# Shaping a minibinder for a Shewanella head-tail connector protein

The starting design is a 68-residue minibinder with four strands and a helix, set against a head-tail connector protein from Shewanella.

Target sequence: MYIVTKRPELSPVSLKKVAQHLRISDENENEYLDSLILAATDYVEQYCNIKIMTTHMAMELNVKANQPVKLLFGDLKSVESVYVDDILLDKTEYKVSYIKKSITFNESAEVVINFIVGTDDVLEVPAAIKQAILLIIGTFYEHREQQTELNLKEIPFGVENLLAKYRCF

Starting design: MLYLRDKYAVISILVEGETPEEALEKAKKEATKIAKKLGFKYFAGLPFNQDKGKHYYAVVIFRKIKSQ

Folding the sequences together gives this model.
Amino acid sequence: MYIVTKRPELSPVSLKKVAQHLRISDENENEYLDSLILAATDYVEQYCNIKIMTTHMAMELNVKANQPVKLLFGDLKSVESVYVDDILLDKTEYKVSYIKKSITFNESAEVVINFIVGTDDVLEVPAAIKQAILLIIGTFYEHREQQTELNLKEIPFGVENLLAKYRCF
Amino acid sequence: MLYLRDKYAVISILVEGETPEEALEKAKKEATKIAKKLGFKYFAGLPFNQDKGKHYYAVVIFRKIKSQ
């Protein structure tokens, strides 16, 4: 079981870039465009099973001694803390592998792992991910006023190809 | 997952169906129920088919209607 404990302050694409992409000059649409950025970013993160910008996570599970547990959701930035029965576990009681994106415990227990994934630098976000986000925003924007009931469409052509190598399951 | 803004809500839903068409219709029904319950008049969504199983993930945008 996992939860997001702190969401990123930054988005992978800026409001300015979105407005340029859609050729929008009306500042009254800025709040709506912000909502589209959130929606498209969430879509890509769910599709790929990653967090793009720096995201704080908590995961609760039963672990077995000396059996590695994979920390999902993309690039592992750090393990902040681990708790057993609400007591902070000493860092000598576990080992983190940033290459394998895993954590291994000395003893079996029910643990809560607080960890950080993603990047603080928008420039490190792959161009393909940014392009996929922009295409999805465009689809949401083009259909914004044509429906009085939900009309779900297939994802934009090319999005699946752009994201294929970033999927992390 | 629910994100709230001043004028908009963004809701993520996971829907299961045996065909893409069935999953789409289920997604429409679920999103419509949420819109009526929350008092929204406008929404859009974009589903995708997950690789494992017959699931459709929909990200739905609802426009909150303020009283005039």
């Amino acid at each position: 079981m996992y939860i997001v404990t702190k969401r990123p302050e930054l988005s992978p694409v800026s409001l300015k870039k979105v407005a340029q992409h859609l050729r929008i000059s009306d500042e009254n649409e800025n709040e709506y465009l912000d909502s589209l950025i959130l929606a498209a970013t969430d879509y890509v993160e769910q599709y790929c099973n990653i967090k793009i910008m720096t995201t704080h996570m908590a995961m609760e599970l039963n672990v077995k001694a000396n059996q590695p547990v994979k920390l999902l959701f993309g690039d592992l930035k750090s393990v902040e803390s681990v708790y057993v029965d609400d007591i902070l576990l000493d860092k000598t009681e576990y080992k983190v592998s940033y290459i394998k994106k895993s954590i291994t415990f000395n003893e079996s227990a029910e643990v809560v792992i607080n960890f950080i994934v993603g990047t603080d630098d928008v420039l490190e976000v792959p161009a393909a991910i940014k392009q996929a986000i922009l295409l999805i925003i465009g689809t949401f924007y083009e259909h914004r006023e044509q429906q009085t009931e939900l009309n779900l469409k297939e994802i934009p052509f090319g999005v699946e190809n752009l994201l294929a190598k970033y999927r992390c399951f | 997952m629910l994100y709230l803004r001043d004028k908009y809500a963004v809701i993520s839903i996971l829907v299961e169906g045996e065909t893409p068409e069935e999953a789409l219709e289920k997604a429409k029904k679920e999103a419509t129920k949420i819109a009526k319950k929350l008092g929204f008049k406008y929404f859009a969504g974009l589903p995708f088919n997950q690789d494992k199983g017959k699931h459709y993930y929909a990200v739905v945008i609802f426009r909150k209607i303020k009283s005039q």

The binder's Tyr8, Val10 and Ser12 run along a target helix from Glu31 to Asp42. Its Leu46 and Phe48 rest against target Tyr43, while its helix meets a target loop at Leu150 and Leu152. All structures and binding outcomes here are predictions from modeled complexes, not measurements.

## Y57M

What does Y57M do on the fourth strand? Computed binding stays about level. Neither the tyrosine nor the methionine touches the target steadily, and the starting design remains the working design.

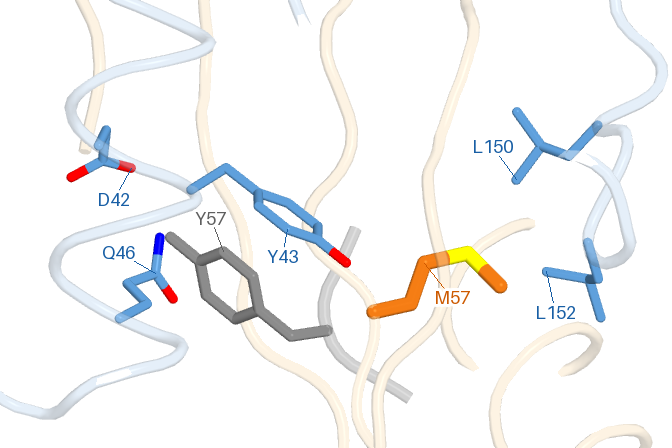
Y57M near target Asp42, Tyr43 and Gln46, with the old side chain gray, the new one orange and target residues blue. The close-ups each come from a single predicted structure, whose polar contacts are dashed; the description keeps to bonds found in a majority of the models.

## S12L+A44W+Y56L

How does S12L+A44W+Y56L fare? It is predicted to bind worse, with no reliable placement, and is dropped. Leucine cannot repeat Ser12's hydrogen bond to target Asp42, and tryptophan may crowd Ala44's spot against target Phe140. Tyr56 has no steady contact to lose.

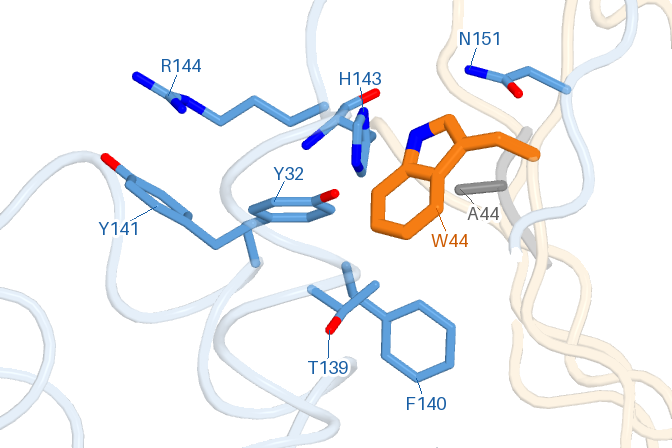
A44W near target Phe140 and Arg144.

## Y57H

What about Y57H? Predicted affinity is essentially unchanged. The histidine packs and hydrogen-bonds with target Gln46, but other contacts shift too, and the working design keeps Tyr57.

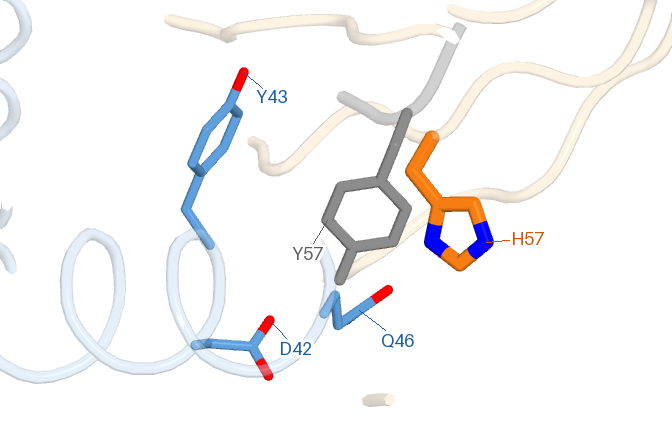
Y57H beside target Asp42, Tyr43 and Gln46.

## F43W+A58L

What follows from the larger side chains of F43W+A58L? There is no clear predicted gain or loss, so neither is kept. Phe43 lies against target Glu149 and Leu150, and Ala58 makes no steady contact. The new pose is too uncertain to interpret.

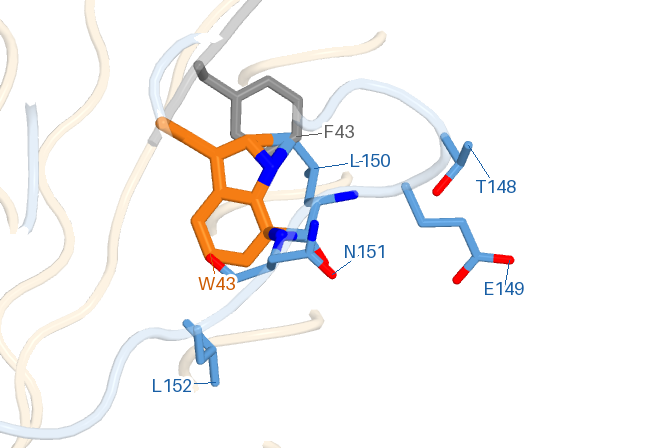
F43W near target Glu149 and Leu150.

## I61E

What happens when I61E puts a charge on the fourth strand? Computed binding goes down, the pose becomes uncertain, and Ile61 stays. It has no steady target contact, but target Leu36 and Phe140 are nearby, plausibly poor company for a carboxylate.

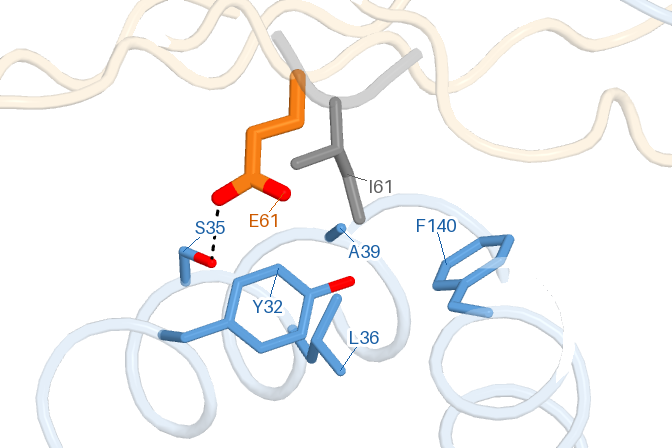
I61E near target Leu36, Ala39 and Phe140.

## L46Y+P47N+D51W

How does L46Y+P47N+D51W compare? It is a predicted loss, with no dependable pose, and is discarded. Leu46 nestles among target Tyr43, Ile136 and Phe140, Pro47 lies against target Leu152, and Asp51 only grazes the target. Disturbing that hydrophobic packing may be the cost.

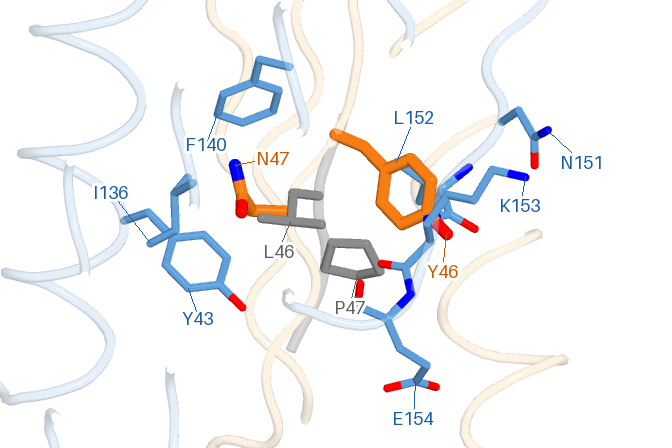
L46Y+P47N laid onto the earlier pose, near target Tyr43, Phe140 and Leu152.

## S12A+V60R+R63A

What comes of S12A+V60R+R63A? The design is predicted to bind worse and is set aside. Alanine lacks the hydroxyl that Ser12 offers target Asp42, while Val60 and Arg63 have no steady contacts. With the new pose unresolved, the cause stays open.

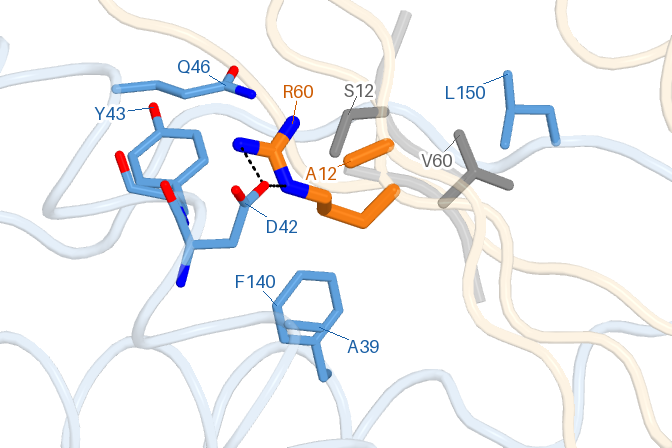
V60R and S12A near target Asp42, Tyr43 and Phe140.

## L4V+Y42F

Do the conservative changes L4V+Y42F matter? They are predicted to strengthen binding, and this becomes the working design. Tyr42 only brushes target Gln147, whereas Phe42 packs against target Glu149 and Leu150, perhaps more easily without a hydroxyl. Binder Val59 also reaches target Phe140. Position 4 makes no steady contact, though an indirect effect is possible.

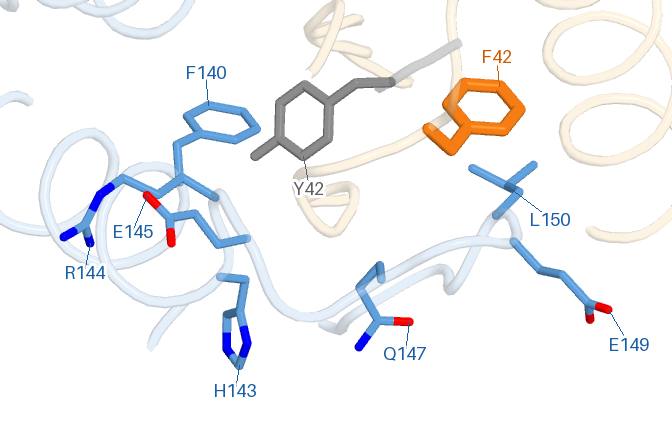
Y42F near target Gln147, Glu149 and Leu150.

## M1D+F43Q

Where does the more polar M1D+F43Q land? Computed binding hardly moves, and the pair is not adopted. Asp1 forms a salt bridge with target Arg7 but sits near the like charge of target Asp42, where Met1 packs. Gln43 trades packing on target His143 to Glu145 for a backbone hydrogen bond with target Leu150. These effects may cancel.

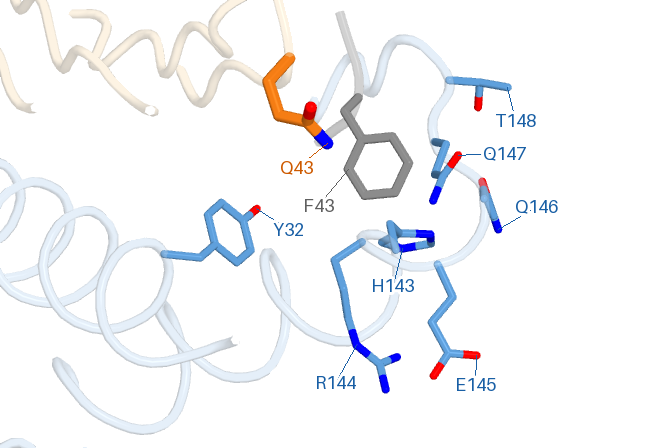
F43Q near target His143, Arg144 and Glu145.

## F43L

And F43L at the same position? Predicted affinity is higher, and the change carries forward. The side chain leaves target His143 to Glu145 for target Tyr32, whose ring seems to suit a compact hydrophobic partner. The gain comes even though the binder's helix loses packing on the target loop.

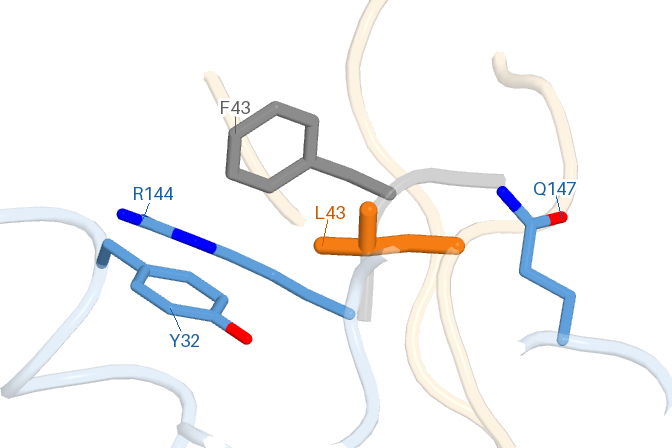
F43L near target Tyr32 and Arg144, with the old binder laid onto the new pose.

## L43N

What if L43N substitutes an amide of similar size? The predicted loss is large, so Leu43 stays. Asparagine gives up target Tyr32 and merely skims target Gln146, and the pose shifts. Lost hydrophobic packing probably matters, but polarity cannot be the whole story, since the Gln43 design roughly matches its Phe43 parent.

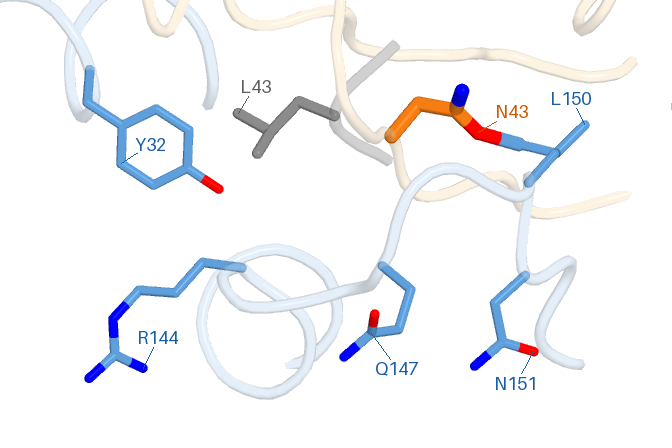
L43N near target Tyr32, Arg144 and Leu150.

## L43A+I61V

What does trimming side chains with L43A+I61V do? It is predicted to weaken binding and is not retained. As the binder shifts, Ala43 meets target Leu150 instead of Tyr32, and Val61 lacks the isoleucine's contacts with target Ala39 and Phe140.

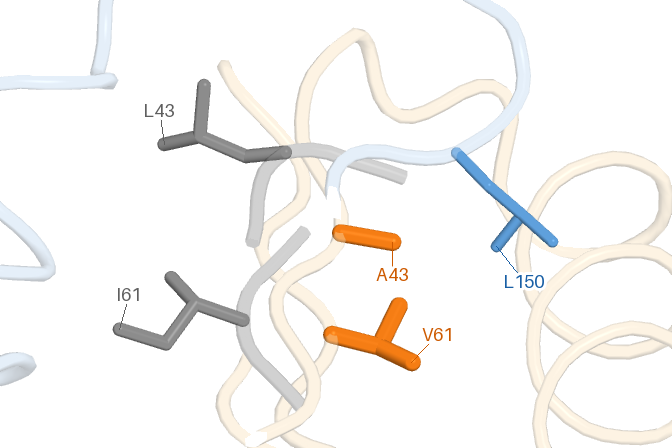
L43A+I61V with target Leu150, the old binder laid onto the new pose.

## I61V

How does I61V behave alone? Computed binding goes up, giving a new working design. Valine keeps target Phe140 and lets go of Ala39, so the contacts do not explain the gain. The result does point to L43A as the previous design's liability.

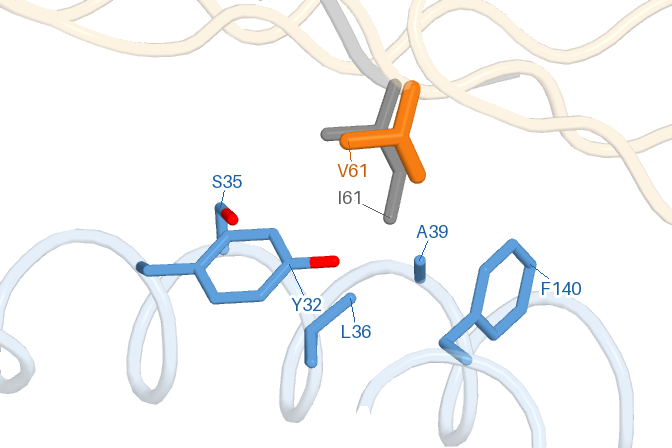
I61V near target Ala39 and Phe140.

## K7R+Q50K+V61K

What is the effect of K7R+Q50K+V61K? Predicted affinity is far lower, and all are dropped. Arg7 makes a salt bridge with target Glu31 in place of a backbone hydrogen bond, and Lys50 bonds to the backbone of target Gln46. But Lys61 brings charge against target Leu36 and Phe140, which makes it the likely suspect, given the I61E result.

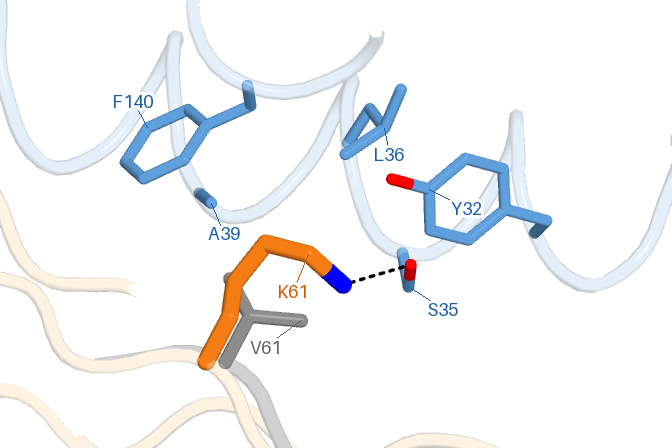
V61K near target Leu36 and Phe140.

## S12K+L46F

How about S12K+L46F? This design is predicted to bind much worse and is abandoned. Lys12 turns the hydrogen bond with target Asp42 into a salt bridge, but the binder takes a different pose. Phe46 leaves the leucine's site by target Tyr43 for Tyr32 and Leu36. Either larger side chain could be responsible.

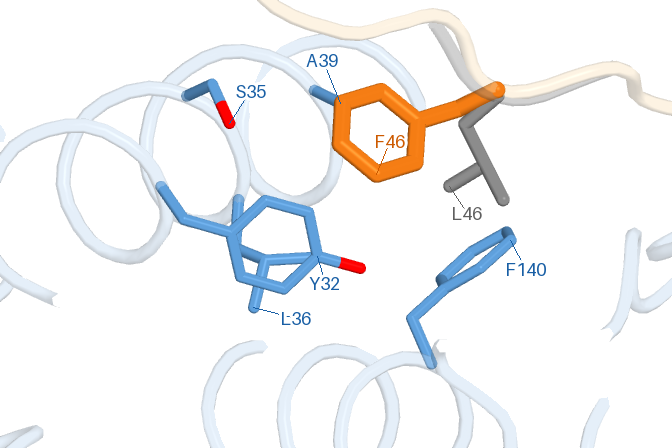
L46F near target Tyr32, Leu36 and Phe140, with the old binder laid onto the new pose.

## L14Y+P20K+L24F

What does L14Y+P20K+L24F bring to the second strand and the helix? It yields a predicted gain and becomes the working design. Tyr14 hydrogen-bonds to target Gln46, where leucine makes no steady contact. Lys20 swaps proline's packing on target Lys153 for a salt bridge with Glu154, and Phe24 covers target Leu150 and Leu152 instead of Asn151. Binder Gly45 also pairs with the backbone of target Asn151. A better grip on this loop may contribute, though no change is isolated.

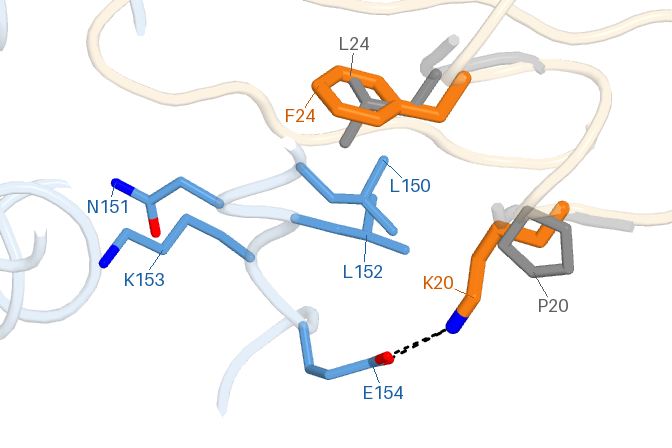
L24F and P20K along target Leu150 to Glu154.

## K37Q+K41E+P47M

What happens with K37Q+K41E+P47M? The design is predicted to bind better and takes over as the working design. Met47 packs on target Leu152, as the proline does, and positions 37 and 41 make no steady contact before or after. Binder Arg63 gains a salt bridge with target Glu145. The benefit may be indirect and cannot be assigned to one change.

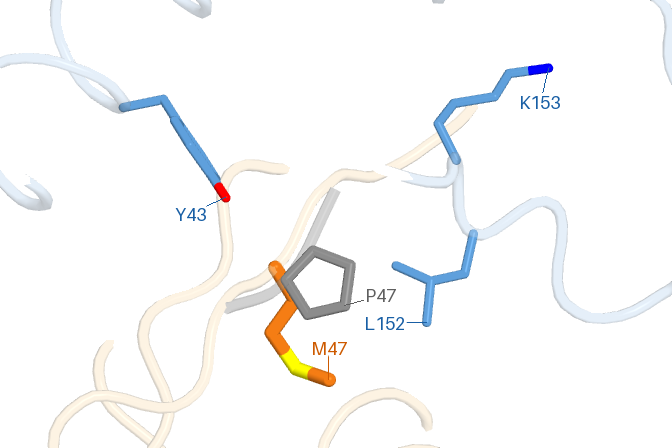
P47M near target Tyr43, Leu152 and Lys153.

## K36R

Does K36R on the helix make a difference? Predicted affinity holds steady, and Lys36 stays. The charge is conserved, and neither side chain engages the target.

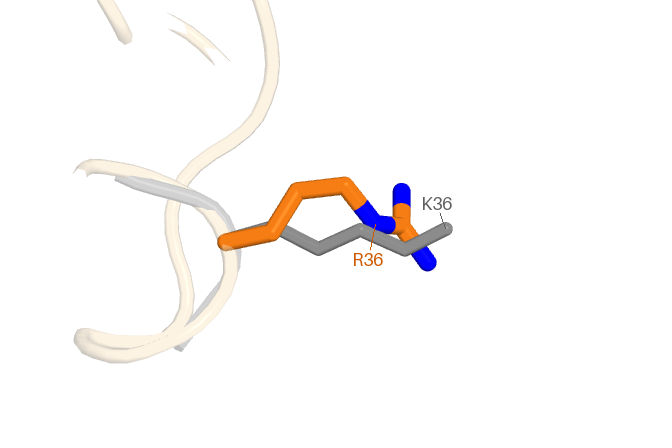
K36R, with no target residue close enough to draw.

## R5G+S12G+Q50K

What results from R5G+S12G+Q50K? Computed binding is about the same, so the working design stands. The glycines give up packing on target Glu31 and the hydrogen bond to target Asp42. Lys50 bonds to the backbone of target Gln46, and binder Lys7 gains a salt bridge with target Glu31, possibly compensating. Ser12's bond therefore seems dispensable here.

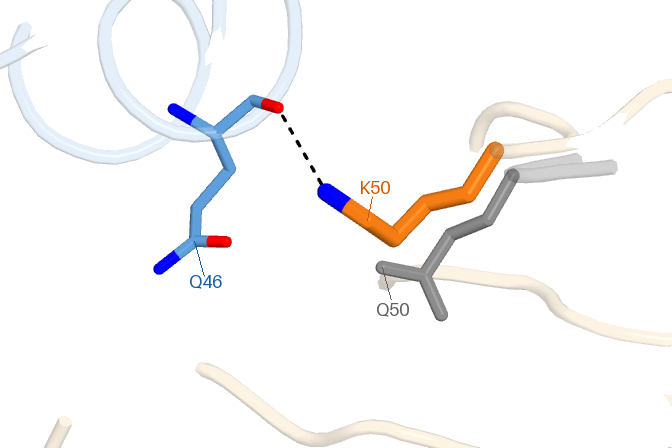
Q50K beside target Gln46.

## The final design

The best design carries L4V+L14Y+P20K+L24F+K37Q+K41E+Y42F+F43L+P47M+I61V. It is predicted to bind far better than the start, with a confidently modeled interface.

Final sequence: MLYVRDKYAVISIYVEGETKEEAFEKAKKEATKIAKQLGFEFLAGLMFNQDKGKHYYAVVVFRKIKSQ

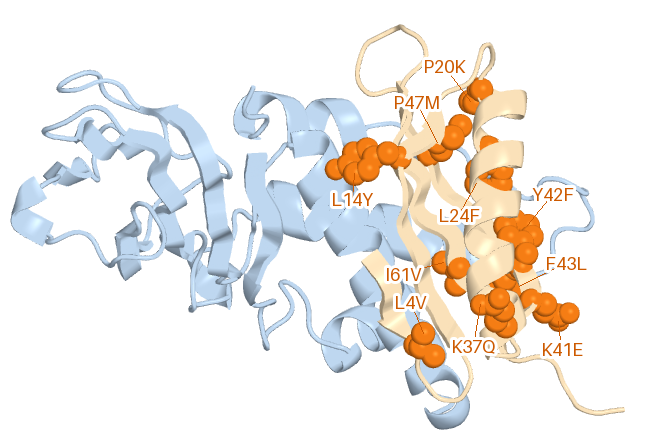
The final complex, with the target pale blue, the binder pale orange and changed side chains as orange spheres.

## What this target wants

The predictions favor modest hydrophobic side chains at the center of the interface: binder Leu43 against target Tyr32, Val61 against target Phe140, and Leu46 among target Tyr43, Ile136 and Phe140. The support is firmest for positions 43 and 61, each tested alone.

Around that center, the favored design covers target Leu150 and Leu152 with Phe24, Phe42 and Met47, and pairs Gly45 with the loop's backbone. Its Tyr8, Val10 and Phe48 pack along the target helix. Polar partners line the edges: Ser12 for target Asp42, Tyr14 for target Gln46, Lys20 for target Glu154 and Arg63 for target Glu145.

The predictions argue against charge at binder position 61 and asparagine or alanine at 43. More tentatively, since these come only in combinations, they discourage aromatics at 46 and bulk at 12 or 44. A new salt bridge or hydrogen bond is no guarantee of a predicted gain, especially when the hydrophobic center is disturbed.